# Designing a minibinder for ribosome silencing factor

A tryptophan sits on a strand of the ribosome silencing factor from Parolsenella, offering a broad aromatic face amid leucines, tyrosines and aspartates. A 64-residue helical minibinder is modelled against this site. Every structure and every statement about binding here comes from computation, not from experiment.

Target sequence: MTQPMDVAREAALAADAKKATDIVALDVRGLSDVADAIVVCTAANSRLASSVVDEVEDRLRSRFGLSALSVTGENDGPWVLADFGDVLVHVFSPEGRDYYRIERLWGDAPAIDVAFED

Starting binder: RRFLRLVLEILTRVMNEGFRRGSIEEIIEEVIERVREHYRRRGITEEVDEDEVREFVRRIVGDR

In silico complex, binder last:
Amino acid sequence: MTQPMDVAREAALAADAKKATDIVALDVRGLSDVADAIVVCTAANSRLASSVVDEVEDRLRSRFGLSALSVTGENDGPWVLADFGDVLVHVFSPEGRDYYRIERLWGDAPAIDVAFED
Amino acid sequence: RRFLRLVLEILTRVMNEGFRRGSIEEIIEEVIERVREHYRRRGITEEVDEDEVREFVRRIVGDR
Repeated sequence: MTQPMDVAREAALAADAKKATDIVALDVRGLSDVADAIVVCTAANSRLASSVVDEVEDRLRSRFGLSALSVTGENDGPWVLADFGDVLVHVFSPEGRDYYRIERLWGDAPAIDVAFED
Repeated sequence: RRFLRLVLEILTRVMNEGFRRGSIEEIIEEVIERVREHYRRRGITEEVDEDEVREFVRRIVGDR
């Protein structure tokens, strides 16, 4: 059984493995009309953003058999959105992270506890 | 809901293309137009809920 919180944890771990920073995973059930969980992270440049997305896709496919429904914004600017259905993964440039502060829209959401390695 | 995920995806692209420097109204109108195009390409005959698009976009970018 695939649980959105487990998917979000794995996505956050994948982002960490590829050196994303400021990684936040939020349980947005009951707060959001678009997803059950969101993962938000920062990638220092577009190459890293692509590397983060690739790793998230690889791990979610390997562990859950889950493929992205879409990836929007890759190579197009400061905001990349990978849509896995019940889980959305936002990868921002530093500028985009500061501008959008997307996680504040769910400031009351419980953080999903992610056990980052090392 | 799938509608708002589509709106979010379109908004991401619109904002990356430089519309973030435009007025909020210009951003909203561009998003609405792209939702209409999406509907047309898929044969969806429903009208776009423009008020819902406006509210959603304002939540994300209107308080900046």

The binder's first helix crosses that tryptophan, the target's Trp79, while its third helix and tail reach target Tyr100 and Leu105. Each design mutates the binder and is compared with the working design, the best so far, replacing it only if predicted binding improves.

Design 1. What does R5S+L8I+R13H do? In the first helix, binder Arg5 pairs with target Asp83, Leu8 rests on target Trp79 and Leu81, and Arg13 touches target Thr72. Result: predicted affinity falls sharply. The model finds no reliable placement for the binder; losing the salt bridge and reshaping a hydrophobic contact may both contribute.

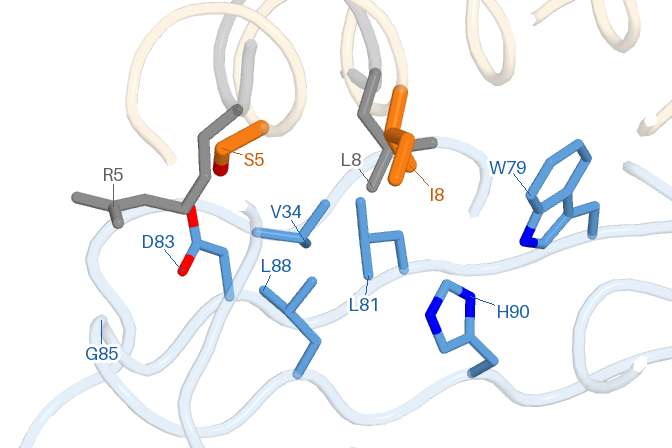
L8I and R5S near target Trp79, Leu81 and Asp83, with old side chains gray, new ones orange and target residues blue. Throughout, dashed lines are the polar contacts of just the one model drawn; the text goes by what most predictions agree on, which may be fewer bonds.

Design 2. How does N16D+R64A fare? Binder Asn16 lies along the target's Asp76–Pro78 loop and hydrogen-bonds to Trp79's backbone; the tail's Arg64 bonds to the backbone of target Tyr99 and Tyr100. Result: computed binding goes far down. No convincing complex emerges, perhaps because aspartate brings negative charge beside Asp76 and alanine cannot supply arginine's bonds.

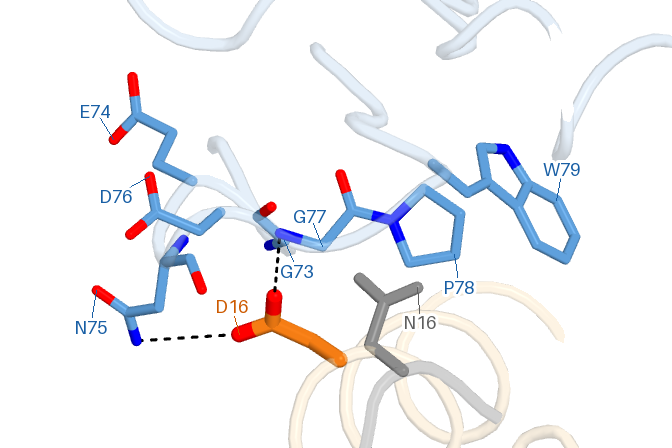
N16D beside target Asp76, Pro78 and Trp79.

Design 3. What about T12V+R13Q? Both binder residues touch target Thr72, and Thr12 also meets Trp79. Result: predicted affinity rises, making this the working design. Gln13 keeps its contact, while Val12 adds target Leu81. Trading a hydroxyl for a methyl plausibly suits this hydrophobic patch, though neither mutation is tested alone.

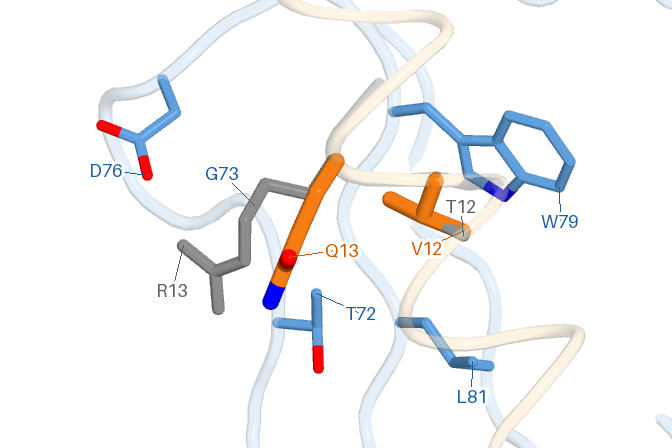
T12V and R13Q near target Thr72, Trp79 and Leu81.

Design 4. What follows from E9R+I60F? Binder Glu9 hydrogen-bonds to target Ser70 but sits near the like-charged Asp83; Ile60, in the third helix, only grazes the Leu105 region. Result: computed binding holds level. Arg9 pairs with Asp83 and Phe60 contacts target Trp79, Ile102, Leu105 and Trp106, so the contacts don't explain the tie.

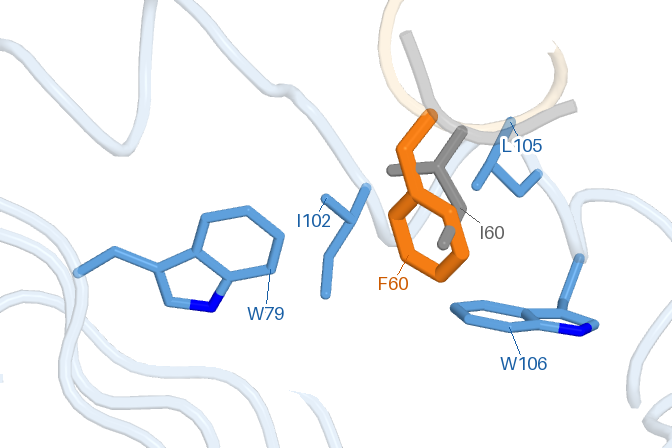
I60F among target Trp79, Ile102, Leu105 and Trp106.

Design 5. And E9K+R58K+I60L? Binder Glu9 and Ile60 start as before, and Arg58 has no lasting target contact. Result: the model rates this more likely to bind, and it becomes the working design. Lys9 keeps the Ser70 bond and pairs with target Asp83, Leu60 settles against target Leu105, and Lys58 stays free. Satisfying both polar partners may help, but the credit is shared.

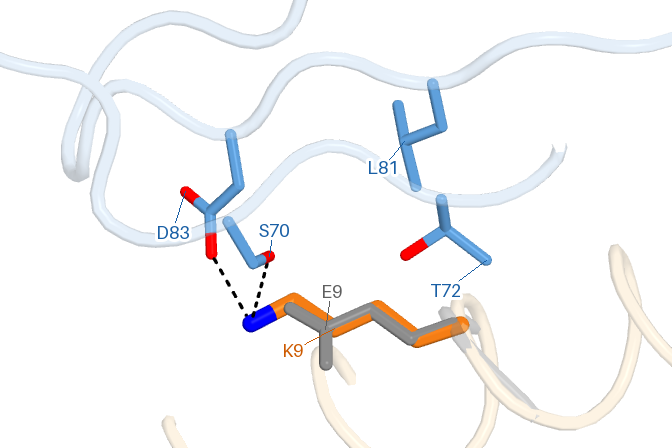
E9K near target Ser70 and Asp83.

Design 6. Where does R5K+K9R lead? Binder Arg5 and Lys9 both pair with target Asp83. Result: predicted affinity is about unchanged. Lys5 keeps its salt bridge and bonds to target Gly85's backbone, while Arg9 loses its hold on Ser70 and Asp83. Gain and loss may cancel.

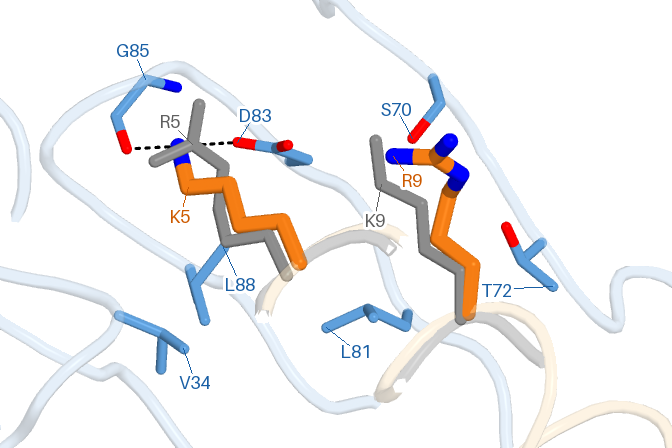
R5K and K9R around target Ser70, Asp83 and Gly85.

Design 7. What happens with L8A+V12P+N16Y? Binder Leu8, Val12 and Asn16 all engage target Trp79 from successive helical turns. Result: the trio is predicted to diminish binding greatly. The binder has no dependable position. Alanine removes bulk, proline disrupts helices and tyrosine lacks asparagine's amide, so any could be responsible.

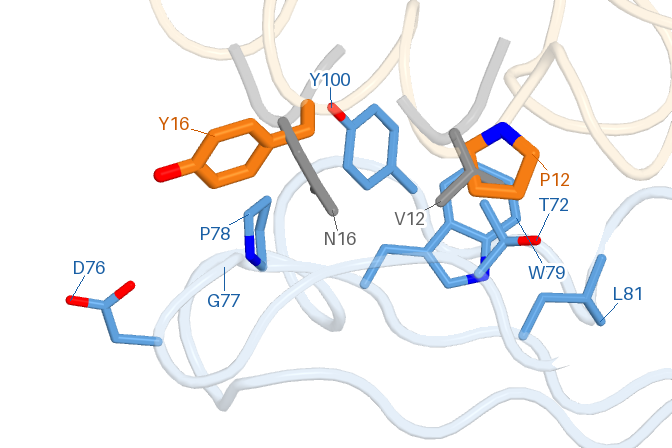
N16Y and V12P near target Thr72, Pro78 and Trp79.

Design 8. How about L8G+L60M? Binder Leu8 covers target Trp79 and Leu81, and Leu60 touches target Leu105. Result: computed binding drops steeply. Met60 shifts to Trp79 and Ile102, while Gly8 makes no lasting contact. Glycine probably leaves a hollow and loosens the helix.

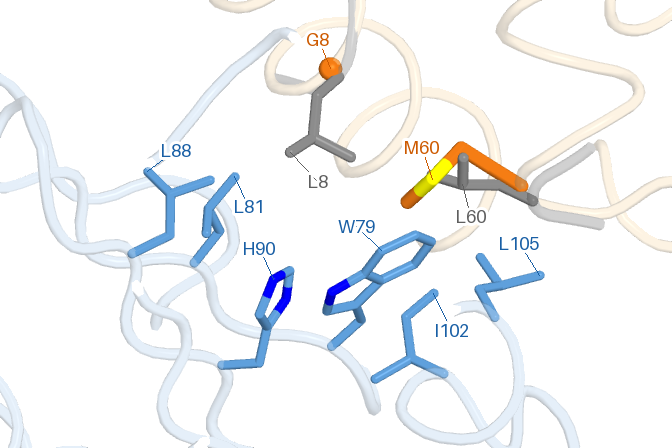
L60M and L8G near target Trp79, Leu81 and Ile102.

Design 9. What comes of L8F+L11A+R59M? Binder Leu8 lies on target Trp79 and Leu81, Leu11 brushes Trp79, and Arg59 pairs with target Asp33. Result: predicted affinity falls. Phe8 additionally reaches target Val34, Leu88 and His90, Ala11 loses touch, and Met59 moves to target Arg104 and Leu105. The ring may crowd the interface, though the lost salt bridge could also matter.

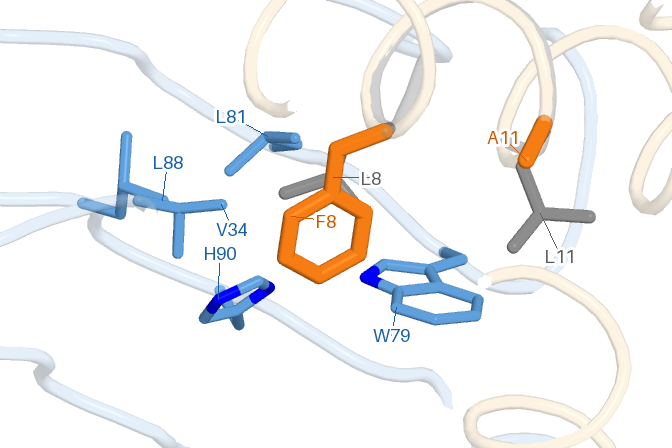
L8F and L11A near target Trp79, Leu81, Leu88 and His90.

Design 10. What does R5K+K9R+R64Q bring? Binder Arg5 and Lys9 share target Asp83, and Arg64 holds target Tyr99 and Tyr100, close to the positive Arg104. Result: the model finds binding about equally likely. Lys5 and Arg9 behave much as in design 6. Gln64 touches only Tyr99, perhaps offsetting lost hydrogen bonds with less repulsion.

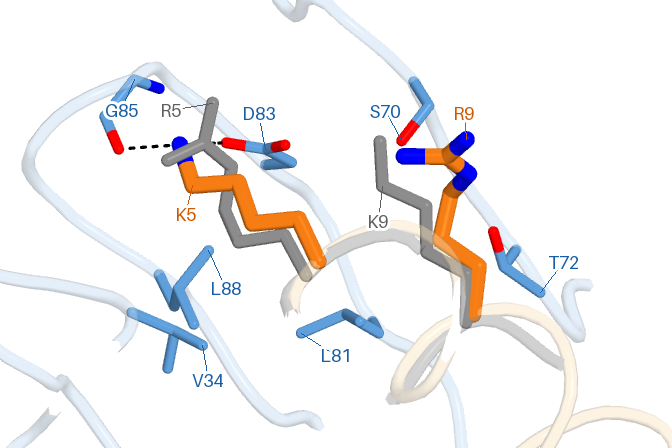
R5K and K9R near target Val34, Ser70 and Asp83.

Design 11. How does R5K+M15E compare? Binder Arg5 contacts target Val34 and Asp83, and Met15 lies against target Trp79 and Tyr100. Result: computed binding goes up, and both mutations enter the working design. Lys5 adds the Gly85 backbone bond, Glu15 keeps both aromatic contacts and hydrogen-bonds to Tyr100, and binder Phe19 gains target Glu95. The added hydrogen bonds are a plausible joint cause.

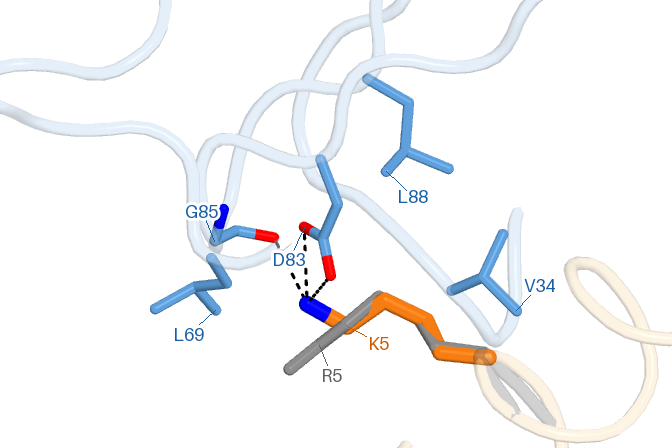
R5K near target Val34, Asp83 and Gly85.

Design 12. What about E15W+L60E? Binder Glu15 bonds to target Tyr100, and Leu60 now nestles among target Trp79, Ile102 and Leu105. Result: by the model, this is far less likely to bind. Trp15 trades Tyr100 for Tyr99, Glu60 scarcely reaches the target, and binder Phe19 loses contacts. Bulk at 15 and charge in a hydrophobic patch are both suspects.

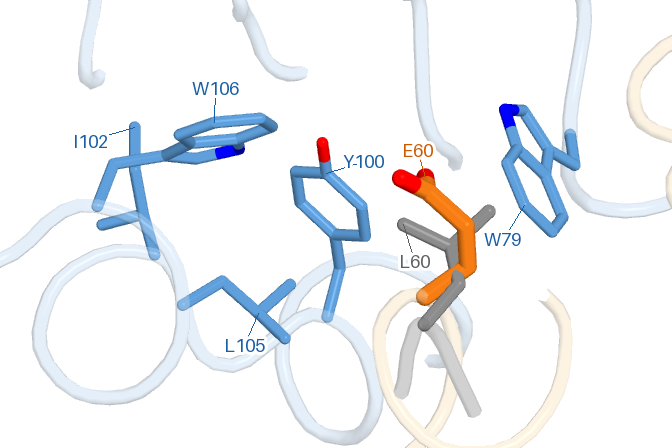
L60E near target Trp79, Ile102 and Leu105.

Design 13. What does L60I+D63N change? Binder Leu60 occupies that hydrophobic patch, and the tail's Asp63 pairs with target Arg104. Result: predicted affinity barely moves. Ile60 retains only Leu105 and Asn63 lets go, suggesting some slack at this end.

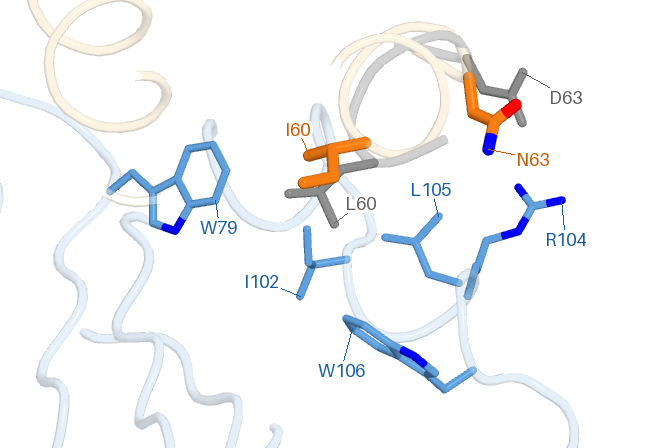
L60I and D63N near target Arg104 and Leu105.

Design 14. And L4M+D63N? Binder Leu4 leans on target Asp33, and Asp63 pairs with target Arg104. Result: computed binding stays about the same. Met4 preserves its contact, and the tail's salt bridge again appears dispensable.

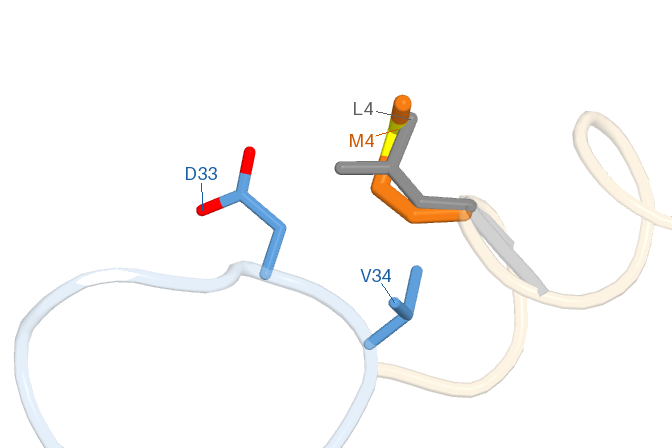
L4M beside target Asp33 and Val34.

Design 15. How does R1G+V12L+F19E fare? Binder Arg1 pairs with target Asp36 and Asp86, Val12 sits against target Thr72, Trp79 and Leu81, and Phe19, in a loop, spans target Pro78, Glu95, Gly96, Tyr99 and Tyr100. Result: predicted affinity plunges. Gly1 keeps only a backbone bond to target Asp33, Leu12 adds target Val80, and Glu19 disengages. The lost salt bridges and aromatic contacts probably matter, though leucine's size might too.

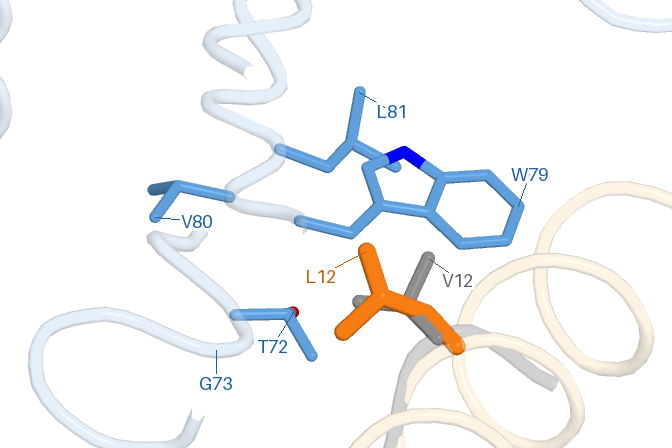
V12L near target Thr72, Trp79, Val80 and Leu81.

Design 16. What follows from K9R+R64Q? Binder Lys9 links target Ser70 and Asp83, and Arg64 hydrogen-bonds to target Tyr99. Result: computed binding is essentially steady. Arg9 only skims the target, and Gln64 touches Tyr99 and Tyr100 without the bond. Neither original side chain seems essential.

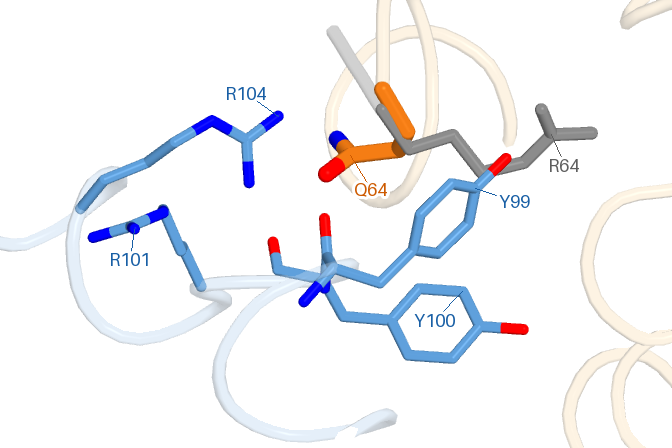
R64Q near target Tyr99 and Tyr100.

Design 17. Where does R1Y+L4H lead? Binder Arg1 grips target Ala35's backbone, Asp36 and Asp86, while Leu4 touches target Asp33. Result: the pair is predicted to diminish binding. His4 keeps its contact, but Tyr1 merely grazes Asp33. These acidic loops likely prefer a positive partner.

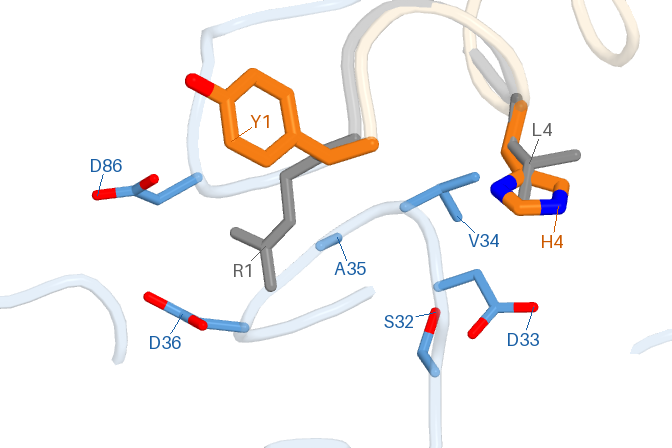
R1Y and L4H near target Asp33, Asp36 and Asp86.

Design 18. What happens with K5R+L8F? Binder Lys5 holds target Asp83 and Gly85, and Leu8 rests on target Trp79 and Leu81. Result: computed binding goes down heavily. Arg5 keeps the salt bridge but loses the backbone bond, Phe8 spreads as in design 9, and the binder's far end sheds contacts. Since earlier working designs carried Arg5, an oversized ring is the likelier cause.

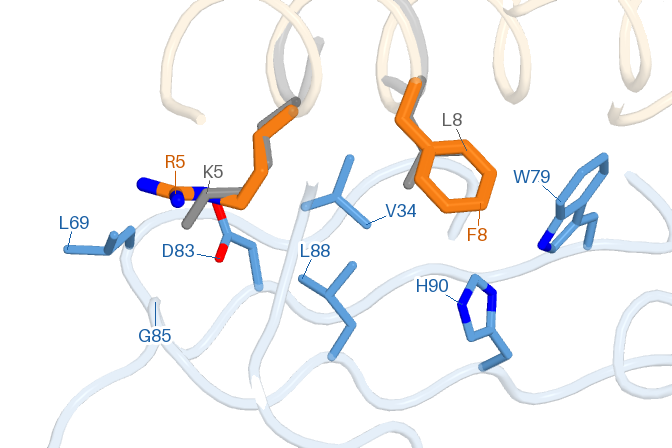
K5R and L8F near target Trp79, Asp83, Leu88 and His90.

Design 19. What does R1H+E15W do? Binder Arg1 pairs with target Asp36 and Asp86, and Glu15 bonds to target Tyr100. Result: the model makes binding much less likely. His1 contacts only target Asp33, and Trp15 again gives up Tyr100 as binder Phe19 loses contacts. Histidine is shorter than arginine and mostly neutral, and tryptophan may displace Phe19.

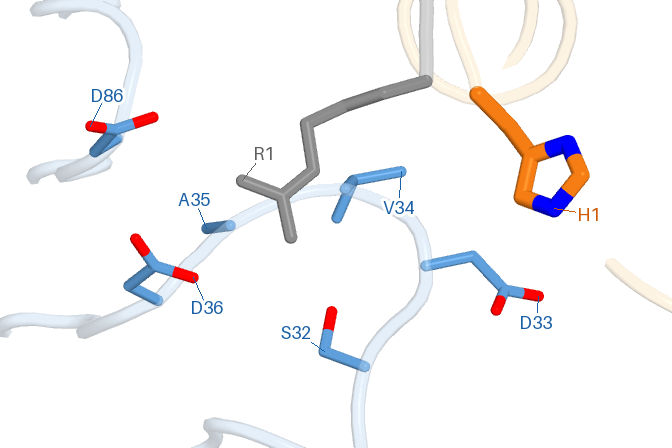
R1H near target Asp33, Asp36 and Asp86.

Design 11 is the best overall, with a confidently modelled interface and far better predicted binding than the start. It carries R5K+E9K+T12V+R13Q+M15E+R58K+I60L.

Final binder: RRFLKLVLKILVQVENEGFRRGSIEEIIEEVIERVREHYRRRGITEEVDEDEVREFVKRLVGDR

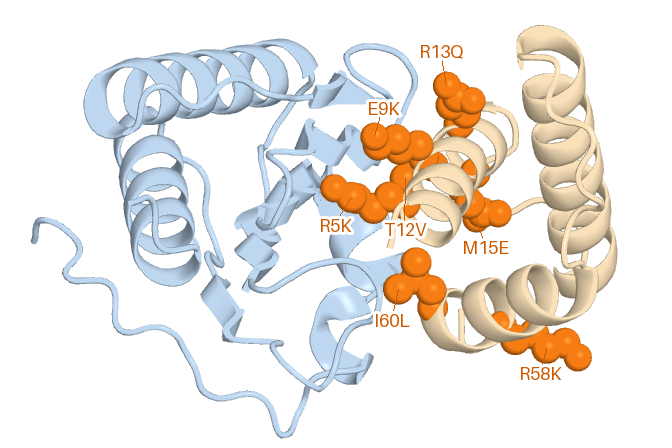
The final complex, with the target pale blue, the binder pale orange and side chains that differ from the start as orange spheres.

So what does this target want? Because mutations came in groups, each preference is an inference. The predictions favor modest hydrophobic side chains over target Trp79 and Leu81: leucine at binder position 8 and valine at 12. They favor positive charge toward the target's aspartates, with Arg1 facing Asp36 and Asp86, and Lys5 and Lys9 facing Asp83, though arginine at 9 is tolerated.

Further along the binder, the favored set is Glu15 bonding to target Tyr100, Asn16 bonding to target Trp79's backbone, an aromatic Phe19 by the target's tyrosines, and a hydrophobic residue at 60 against target Leu105. The tail looks more forgiving, accepting Asn63 or Gln64.

The predictions argue against shrinking or enlarging binder Leu8, putting proline in the first helix, replacing Arg1, Asn16 or Phe19, and placing tryptophan at 15 or an acid at 60. Extra contacts alone do not ensure better predicted binding.